Mutating a minibinder against a homocysteine S-methyltransferase family protein

The target is a homocysteine S-methyltransferase family protein from Myxococcota, or possibly one domain of it.

Target sequence: MSFAELQHRLTSGRPLVLDADTGACFRSRGRALSRAGALGKLLRENPDAIVEHYLAEVNSRVDVLCALTSDTTPRALAEVGMEHRAAMLTGLSVDLALDVARAADRAVGVAGVLGSDMVSAMRSDRLVAELEEHAERLAVAGCELFLARALGSHFELMAAVRAGTTRGLPVWAVLEATADGQLVTGDSIERSVTELREAGVSVVLFEISGVDHAERILESAREVAPATKDSVYGVLVAGGVTSVRGFPDDDTRPGEWAHGASRLDAAGARVIGGGAGTTESHTAALAHALGALHPSIPVPAPI

The binder is an 80-residue minibinder that starts from this sequence: MPYTEEEVKERLSKKWRYYNFPLINKKGNEKFLYIKIDRDNKLSDDELAKRILKIIEKVQKKFDDDDDDDDDDDEIVEID

Backbone model:
Amino acid sequence: MSFAELQHRLTSGRPLVLDADTGACFRSRGRALSRAGALGKLLRENPDAIVEHYLAEVNSRVDVLCALTSDTTPRALAEVGMEHRAAMLTGLSVDLALDVARAADRAVGVAGVLGSDMVSAMRSDRLVAELEEHAERLAVAGCELFLARALGSHFELMAAVRAGTTRGLPVWAVLEATADGQLVTGDSIERSVTELREAGVSVVLFEISGVDHAERILESAREVAPATKDSVYGVLVAGGVTSVRGFPDDDTRPGEWAHGASRLDAAGARVIGGGAGTTESHTAALAHALGALHPSIPVPAPI
Amino acid sequence: MPYTEEEVKERLSKKWRYYNFPLINKKGNEKFLYIKIDRDNKLSDDELAKRILKIIEKVQKKFDDDDDDDDDDDEIVEID
Repeated sequence: MSFAELQHRLTSGRPLVLDADTGACFRSRGRALSRAGALGKLLRENPDAIVEHYLAEVNSRVDVLCALTSDTTPRALAEVGMEHRAAMLTGLSVDLALDVARAADRAVGVAGVLGSDMVSAMRSDRLVAELEEHAERLAVAGCELFLARALGSHFELMAAVRAGTTRGLPVWAVLEATADGQLVTGDSIERSVTELREAGVSVVLFEISGVDHAERILESAREVAPATKDSVYGVLVAGGVTSVRGFPDDDTRPGEWAHGASRLDAAGARVIGGGAGTTESHTAALAHALGALHPSIPVPAPI
Repeated sequence: MPYTEEEVKERLSKKWRYYNFPLINKKGNEKFLYIKIDRDNKLSDDELAKRILKIIEKVQKKFDDDDDDDDDDDEIVEID
């Protein structure tokens, strides 16, 4: 079962669920991955920890699983002395994600991640070349789509998008937004969405701090750039930072977050996932809440 | 031989199809060998362990005998 089986849900039915914040997920298991290349080093030295992560997301009922490949570029791996292992570690990360996704009892798509959280002093042509090489590695390894996300760099985001579309796979792109609904880059929503759509992006995801903020930015985006059958909206919503004060350290915080996030399809979100601070607990609560809002046909009860 | 049949079988008890085996050569250099088993593989754990041990032995011998410093790359070997 593959991502192709999920694509009809981009325009109808239950929204697709994307996985949570990788850093928070690993911290919840006692692994602080605090520097560039740390996740790539973990992958090489203890691939079981990566499988555990992928299993936790699939068991939480994601529709799309991101292979952990933002940290397997030569530049990221150089921070841990492993830049020469980029091809092998990128392939390994994707292979593990595909293995877990294919073992699921439902369709789970595997996305390759393009772009990084690293601030780059690299020349523009070298950055483009690295992203093109990374996209090729991801496609050869069997990723079914790309997720393009860059830390506050419009140039890197567009380079990642173009690297992905050159491979001929679907590309989803993340626009980071502030709480007041502005893009972190300072560009207008209309211009940014138009540019992404002209490049062939099929899902524009807003990454934003809370459910109320996500609802407002989706409304603003729909006014200036309505969704089409070829390009829809999604959101990545931070956990524990929504307008609700007093989130406890218990299970009610993921449930409260998910109650709000699951209703964002009414504002036009066709892909919904957790942003900063979310874990598999948020993902599971979201999938459960969406299932309740979009019930399937019941299986007849046994006699 | 850096691994016993029992050690390999203990790894096979996991349901996942990737098994990593760190190897160290005579110079003290380290590489990781990853064994990938096809999901449709029909071999028993006993048969898989014997195949894995043969692969480990071959890779270890090449790693010990190789005088090329550039040839310490990690390897993935698939059993279908």

The site on the target is mostly helical. Its helices present the acidic Glu45, Asp48, Asp95 and Asp99, the basic Arg44, and the nonpolar Pro47, Val51, Met88, Leu92 and Leu96, while His84 and Arg85 lie in a loop. All mutations are in the binder, and each design is built on and compared with the best design so far. Every structure and binding effect here is computed, not measured.

Does F32I reduce binding to the target? No, predicted binding holds. Phe32, on the binder's second strand, lies against the target's Arg44 and Glu45. The smaller isoleucine keeps only the Arg44 contact, which suggests that the aromatic ring and its reach to Glu45 add little. Elsewhere, the binder's Lys36 gains a salt bridge to the target's Asp95, with no net benefit. The starting design remains the best design so far.

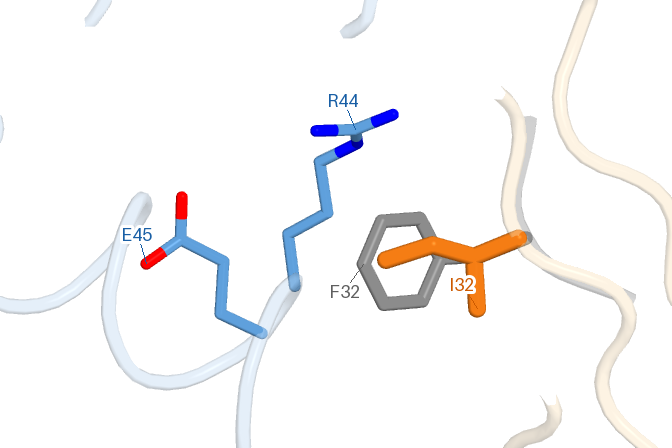
F32I beside the target's Arg44 and Glu45, with the old side chain in gray, the new one in orange and target residues in blue. The close-ups each come from a single predicted structure, whose polar contacts are dashed; only those that persist from model to model count as bonds in the text.

Does E30D weaken or strengthen binding to the target? Neither; the prediction is steady. Glu30, also on the second strand, only grazes the target's Arg44, as does the shorter aspartate. Keeping the charge while trimming so peripheral a side chain apparently matters little. The bridge from the binder's Lys36 to the target's Asp95 appears again, but the mutation is not kept.

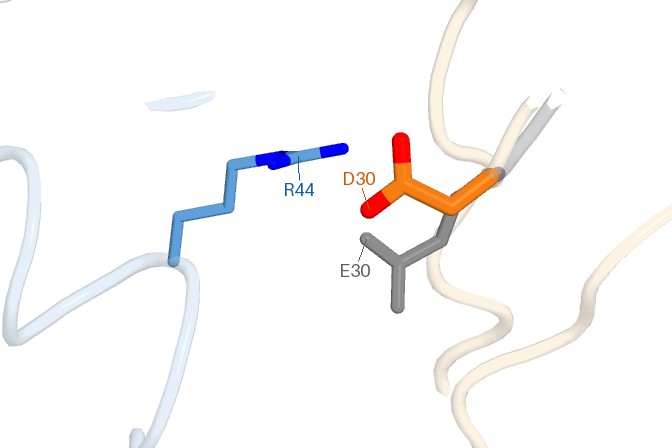
E30D near the target's Arg44.

How does binding shift, if at all, with K31V and F32R together? It is predicted to shift downward. Beforehand, the binder's Lys31 brushes the target's Arg44, and its strand neighbor Phe32 rests on Arg44 and Glu45. The new design cannot be placed reliably on the target, so its contacts are unknown. An arginine at position 32 might be repelled by Arg44, but neither mutation is tested alone and either could be responsible. Both are dropped.

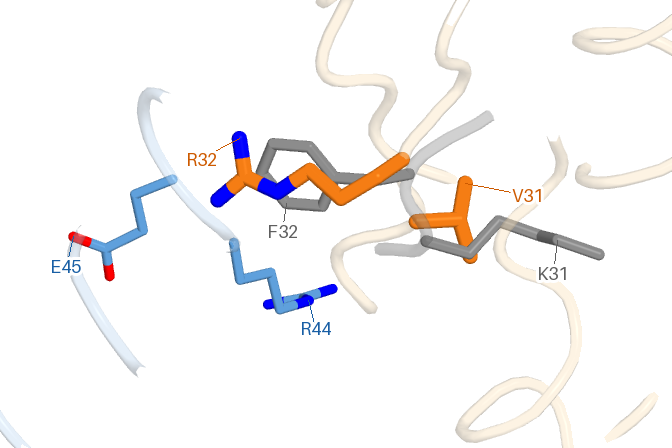
F32R and K31V, with the target's Arg44 and Glu45.

Gain, loss or no change from W16N? Essentially no change in predicted binding. Trp16, in a binder loop, spreads across the target's Val51, Leu55, Asp99, Val100 and Ala103. Asparagine gives up that whole patch and instead hydrogen-bonds to the target's Asp48, while the binder's Lys36 again pairs with Asp95. The new polar contacts may offset the lost packing, or the tryptophan may contribute less than its size suggests. The starting design stays in place.

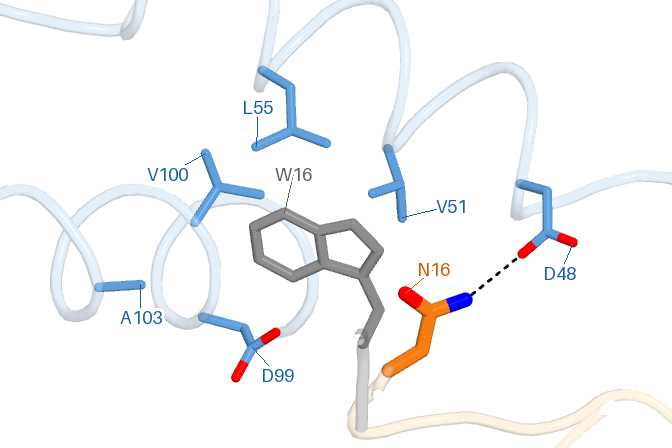
W16N among the target's Asp48, Val51, Leu55, Asp99, Val100 and Ala103.

Does W16R leave binding unchanged? No, predicted binding goes up by a large margin. Arginine also leaves most of the tryptophan's patch, but it stays against the target's Val51 and forms a salt bridge with Asp48. A long side chain with a positive tip suits a spot where a nonpolar residue sits next to an acid, and this probably explains why it outdoes both tryptophan and asparagine.

The binder also gains a hydrogen bond from Asn20 to the backbone of the target's Glu45, along with the bridge from Lys36 to Asp95. That bridge has already appeared in designs that made no headway, so it is unlikely to be the main cause. W16R is carried forward in the best design so far.

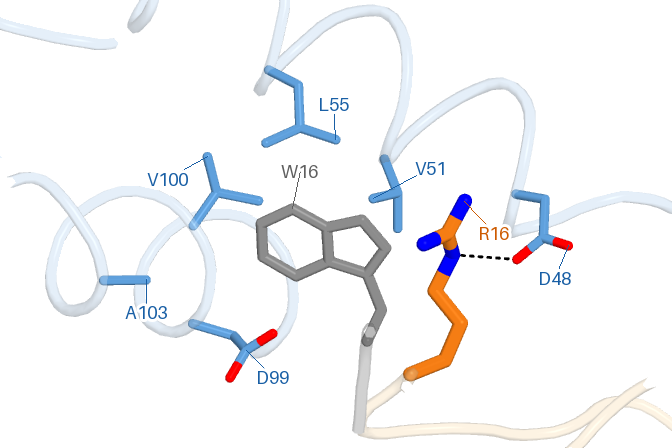
W16R with the target's Asp48, Val51, Leu55, Asp99, Val100 and Ala103.

What is your best estimate: does R16S strengthen, weaken or preserve binding? It weakens it greatly, by the computed estimate. Serine hydrogen-bonds to the target's Asp48, but it has no charge for a salt bridge and no longer touches Val51. New packing of the binder's Tyr34 on the target's Arg44 does not make up the difference. Taken with the asparagine result, this suggests that a neutral hydrogen bond to Asp48 cannot match arginine's combination of charge and reach. Arg16 stays.

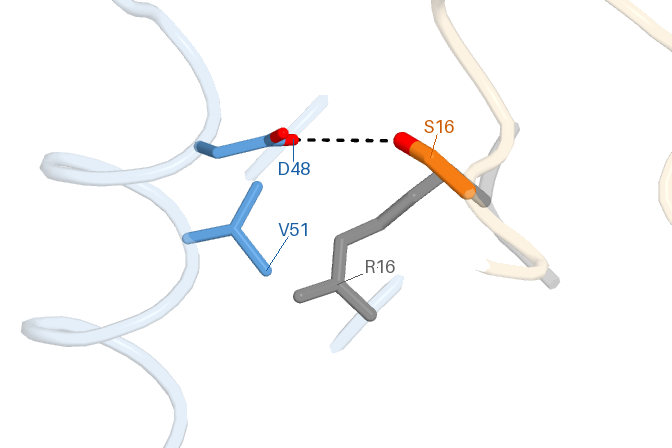
R16S next to the target's Asp48 and Val51.

Does combining R17L with V77I reduce binding to the target? No, it greatly increases predicted binding. Arg17, in the same binder loop as Arg16, forms a salt bridge with the target's Asp95 and leans on Asp99. Leucine loses the bridge and packs against both aspartates. Position 77, on the binder's third strand, makes no lasting contact with the target as either valine or isoleucine.

Exchanging a salt bridge for a nonpolar contact beside acids is a surprising way to improve, and the contacts do not fully explain it. One possibility is that the binder's Lys36, already paired with Asp95, makes another positive charge there redundant. This design alone cannot divide the credit between the mutations. Both are carried forward in the new best design so far.

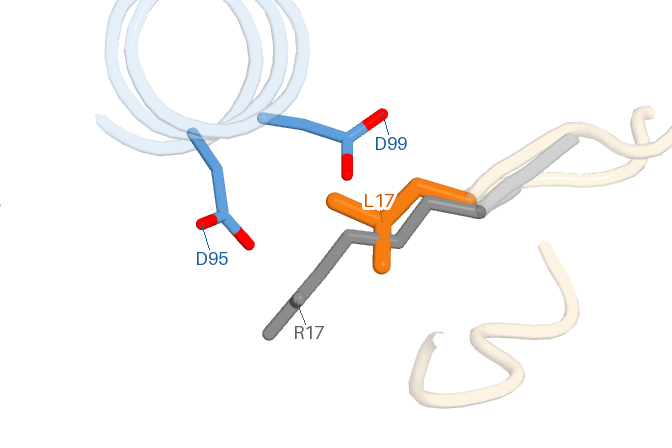
R17L against the target's Asp95 and Asp99.

Do K58E and D72F together weaken or strengthen binding? Neither; modelled binding is steady. Position 58, on the binder's second helix, has no stable target contact before or after its charge is reversed. Asp72, in an acidic binder loop, only skims the target's Arg85, whereas Phe72 hydrogen-bonds to it through the binder's backbone. That bond does not use the aromatic ring and brings no evident benefit in this pairing. Neither mutation is kept.

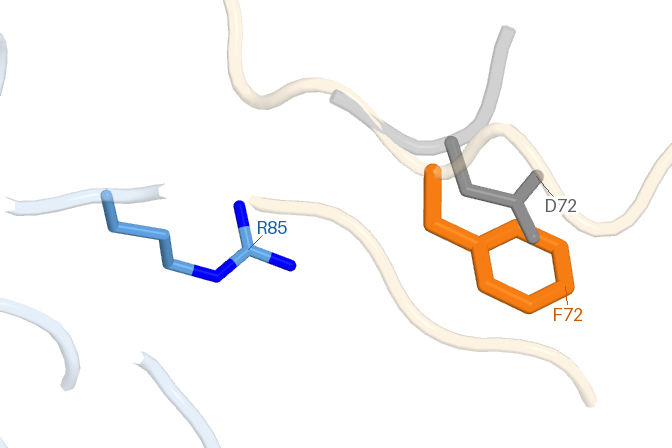
D72F near the target's Arg85.

Can you tell how binding shifts, if at all, with Y18L and R39L together? The prediction shifts sharply downward. Tyr18, on the binder's first strand, packs against the target's Leu92, Asp95 and Leu96 and hydrogen-bonds to Asp95. Leucine has no hydroxyl for that bond and settles against Pro47 and Leu96. In a binder loop, Arg39 gives up its salt bridge with the target's Asp99, and the leucine replacing it scarcely reaches Ala103.

The changes spread. The binder's Lys36 gains packing and a salt bridge with the target's Asp99, and its Ile76 meets Leu92. However, the binder loses the Lys14 bridge to Asp48, the Leu17 packing on Asp95 and the Asn20 bond to Glu45. The binder seems to sit differently, though the blame cannot be assigned to one mutation. Both are discarded.

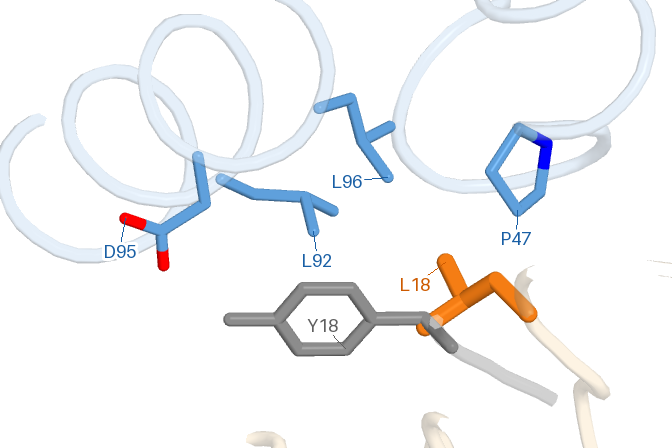
Y18L with the target's Pro47, Leu92, Asp95 and Leu96.

Gain, loss or no change from F32I, now in the binder carrying Arg16, Leu17 and Ile77? No appreciable change is predicted. As before, isoleucine keeps phenylalanine's contact with the target's Arg44 and loses the one with Glu45. The same result in a different background supports the view that this position does not need an aromatic ring. Phe32 is retained.

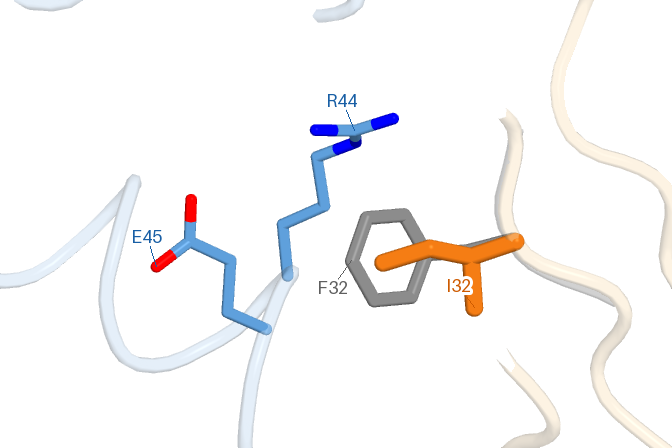
F32I alongside the target's Arg44 and Glu45.

Does the pair N20A and D73E leave binding unchanged? Yes, computed binding is about the same. Asn20, on the binder's first strand, hydrogen-bonds to the backbone of the target's Glu45 and rests on Pro47. Alanine keeps only the Pro47 contact. In the binder's acidic loop, Asp73 lightly touches the target's His84 and Arg85, and glutamate holds no consistent contact. Unless the mutations cancel each other, the Asn20 hydrogen bond is dispensable, which also argues against it as the source of the gain from W16R. Neither mutation is adopted.

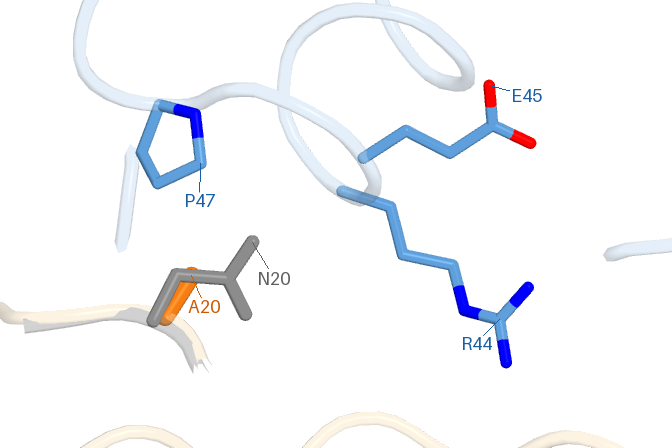
N20A near the target's Arg44, Glu45 and Pro47.

Would you estimate that L17R strengthens, weakens or preserves binding? It weakens it, by the computed estimate. Restoring arginine replaces leucine's packing on the target's Asp95 with a salt bridge and keeps the Asp99 contact. Because Ile77 remains in the binder, this design isolates position 17 and shows that leucine is favored there. The loss is smaller than the earlier joint gain, so V77I may have contributed too.

A salt bridge is therefore no guarantee of improvement. Charged groups must shed water to pair up, and here that cost may outweigh the attraction. Leu17 stays.

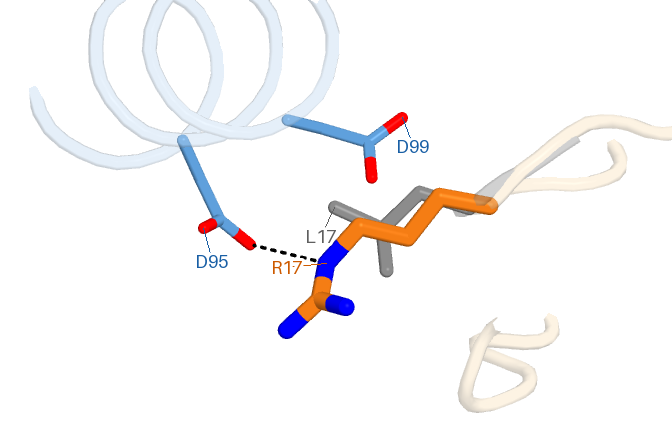
L17R facing the target's Asp95 and Asp99.

Does Y18N reduce binding to the target? Yes, it reduces predicted binding substantially. Asparagine keeps tyrosine's contact with the target's Leu96 and finds a hydrogen bond to Asp99, but it loses Leu92 and both the packing and the bond at Asp95. The binder's Leu17 also slips off Asp95, its Asn20 releases the Glu45 backbone, and its Arg39 loses the bridge to Asp99.

With only one mutation involved, the loss traces to position 18. Tyrosine appears to anchor this region by laying its ring on the target's leucines while bonding to Asp95, a combination that neither asparagine nor the earlier leucine reproduces. Tyr18 is kept.

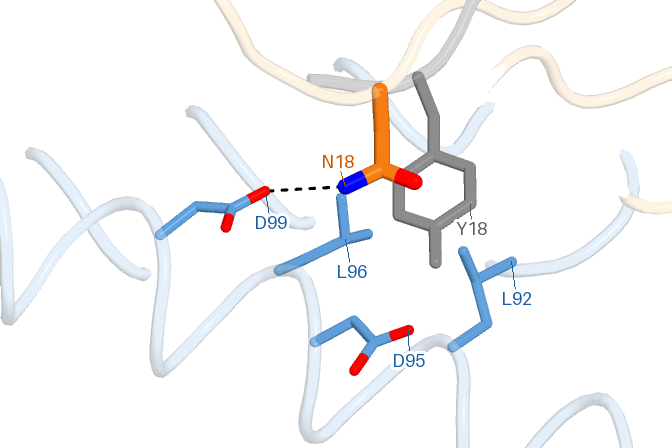
Y18N with the target's Leu92, Asp95, Leu96 and Asp99.

Does E30I weaken or strengthen binding to the target? Neither; it is predicted to stay level. Isoleucine, like glutamate, makes only glancing contact with the target's Arg44. Since glutamate, aspartate and isoleucine all fare alike, this strand position seems too peripheral for its charge to matter. The mutation is not carried forward.

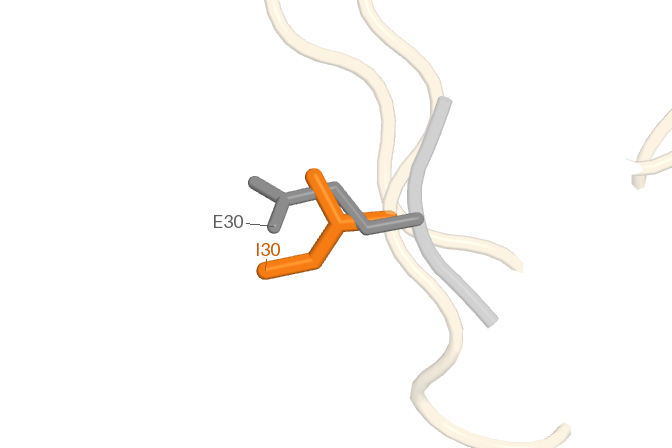
E30I, with no target residue close enough to be drawn.

How does binding shift, if at all, with the Y34L variant? It shifts steeply downward in the prediction. Tyr34, on the binder's second strand, hydrogen-bonds to the backbone of the target's Arg44 and packs on Met88 and Leu92. Leucine loses the bond and makes only faint contact with Pro47 and Leu92. Being nonpolar is evidently not enough: the position probably needs the ring's reach, the hydroxyl or both. Tyr34 stays.

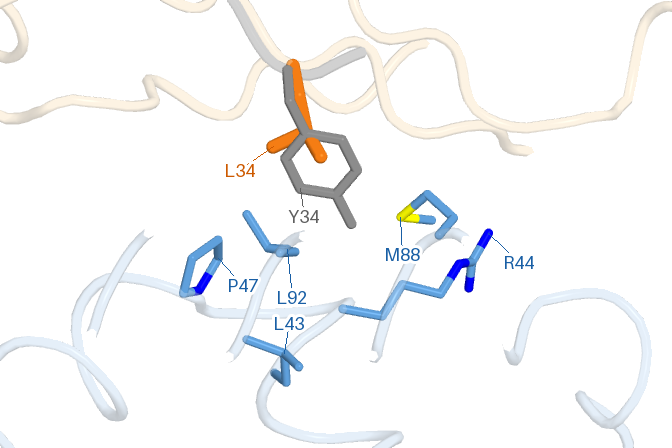
Y34L amid the target's Leu43, Arg44, Pro47, Met88 and Leu92.

The best design overall carries W16R, R17L and V77I. It is predicted to bind far better than the starting design, and its interface is modelled with confidence.

Final sequence: MPYTEEEVKERLSKKRLYYNFPLINKKGNEKFLYIKIDRDNKLSDDELAKRILKIIEKVQKKFDDDDDDDDDDDEIIEID

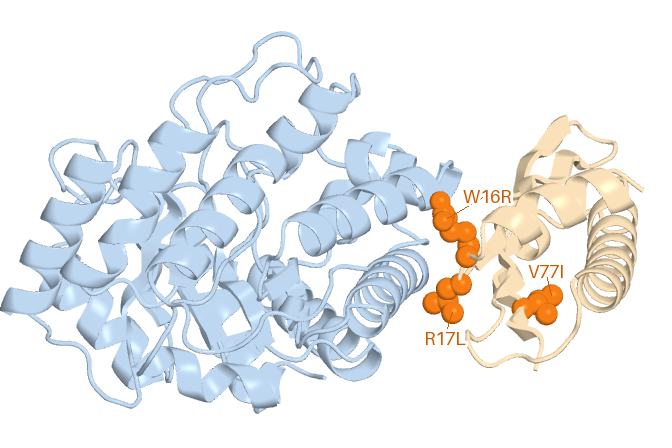
The whole final complex, with the target in pale blue, the binder in pale orange and the side chains that differ from the start as orange spheres.

For this target, the predictions favor tyrosines at binder positions 18 and 34, each combining packing on the nonpolar surface around the target's Leu92 with a hydrogen bond, to Asp95 and the Arg44 backbone respectively. At binder position 16 they favor a long, positive side chain that reaches the target's Asp48 while lying on Val51. At position 17 they favor leucine over arginine, despite the acids nearby. Ile77 accompanies these residues, but its own contribution is uncertain.

Around this core, the modelled binder forms salt bridges from Lys14 to the target's Asp48, Lys36 to Asp95, Arg39 to Asp99, and Asp74 to Arg44 and Arg85, while its Asp74 and Ile76 rest on Met88. None of these binder residues is tested alone. Binder position 30 is tolerant, position 32 accepts isoleucine, and the paired changes at 20 and 73 and at 58 and 72 make little difference.

The predictions argue against shrinking either tyrosine, replacing Arg16 with a short neutral residue, or combining K31V with F32R. They also warn against assuming that every nearby acid on the target calls for another positive charge on the binder.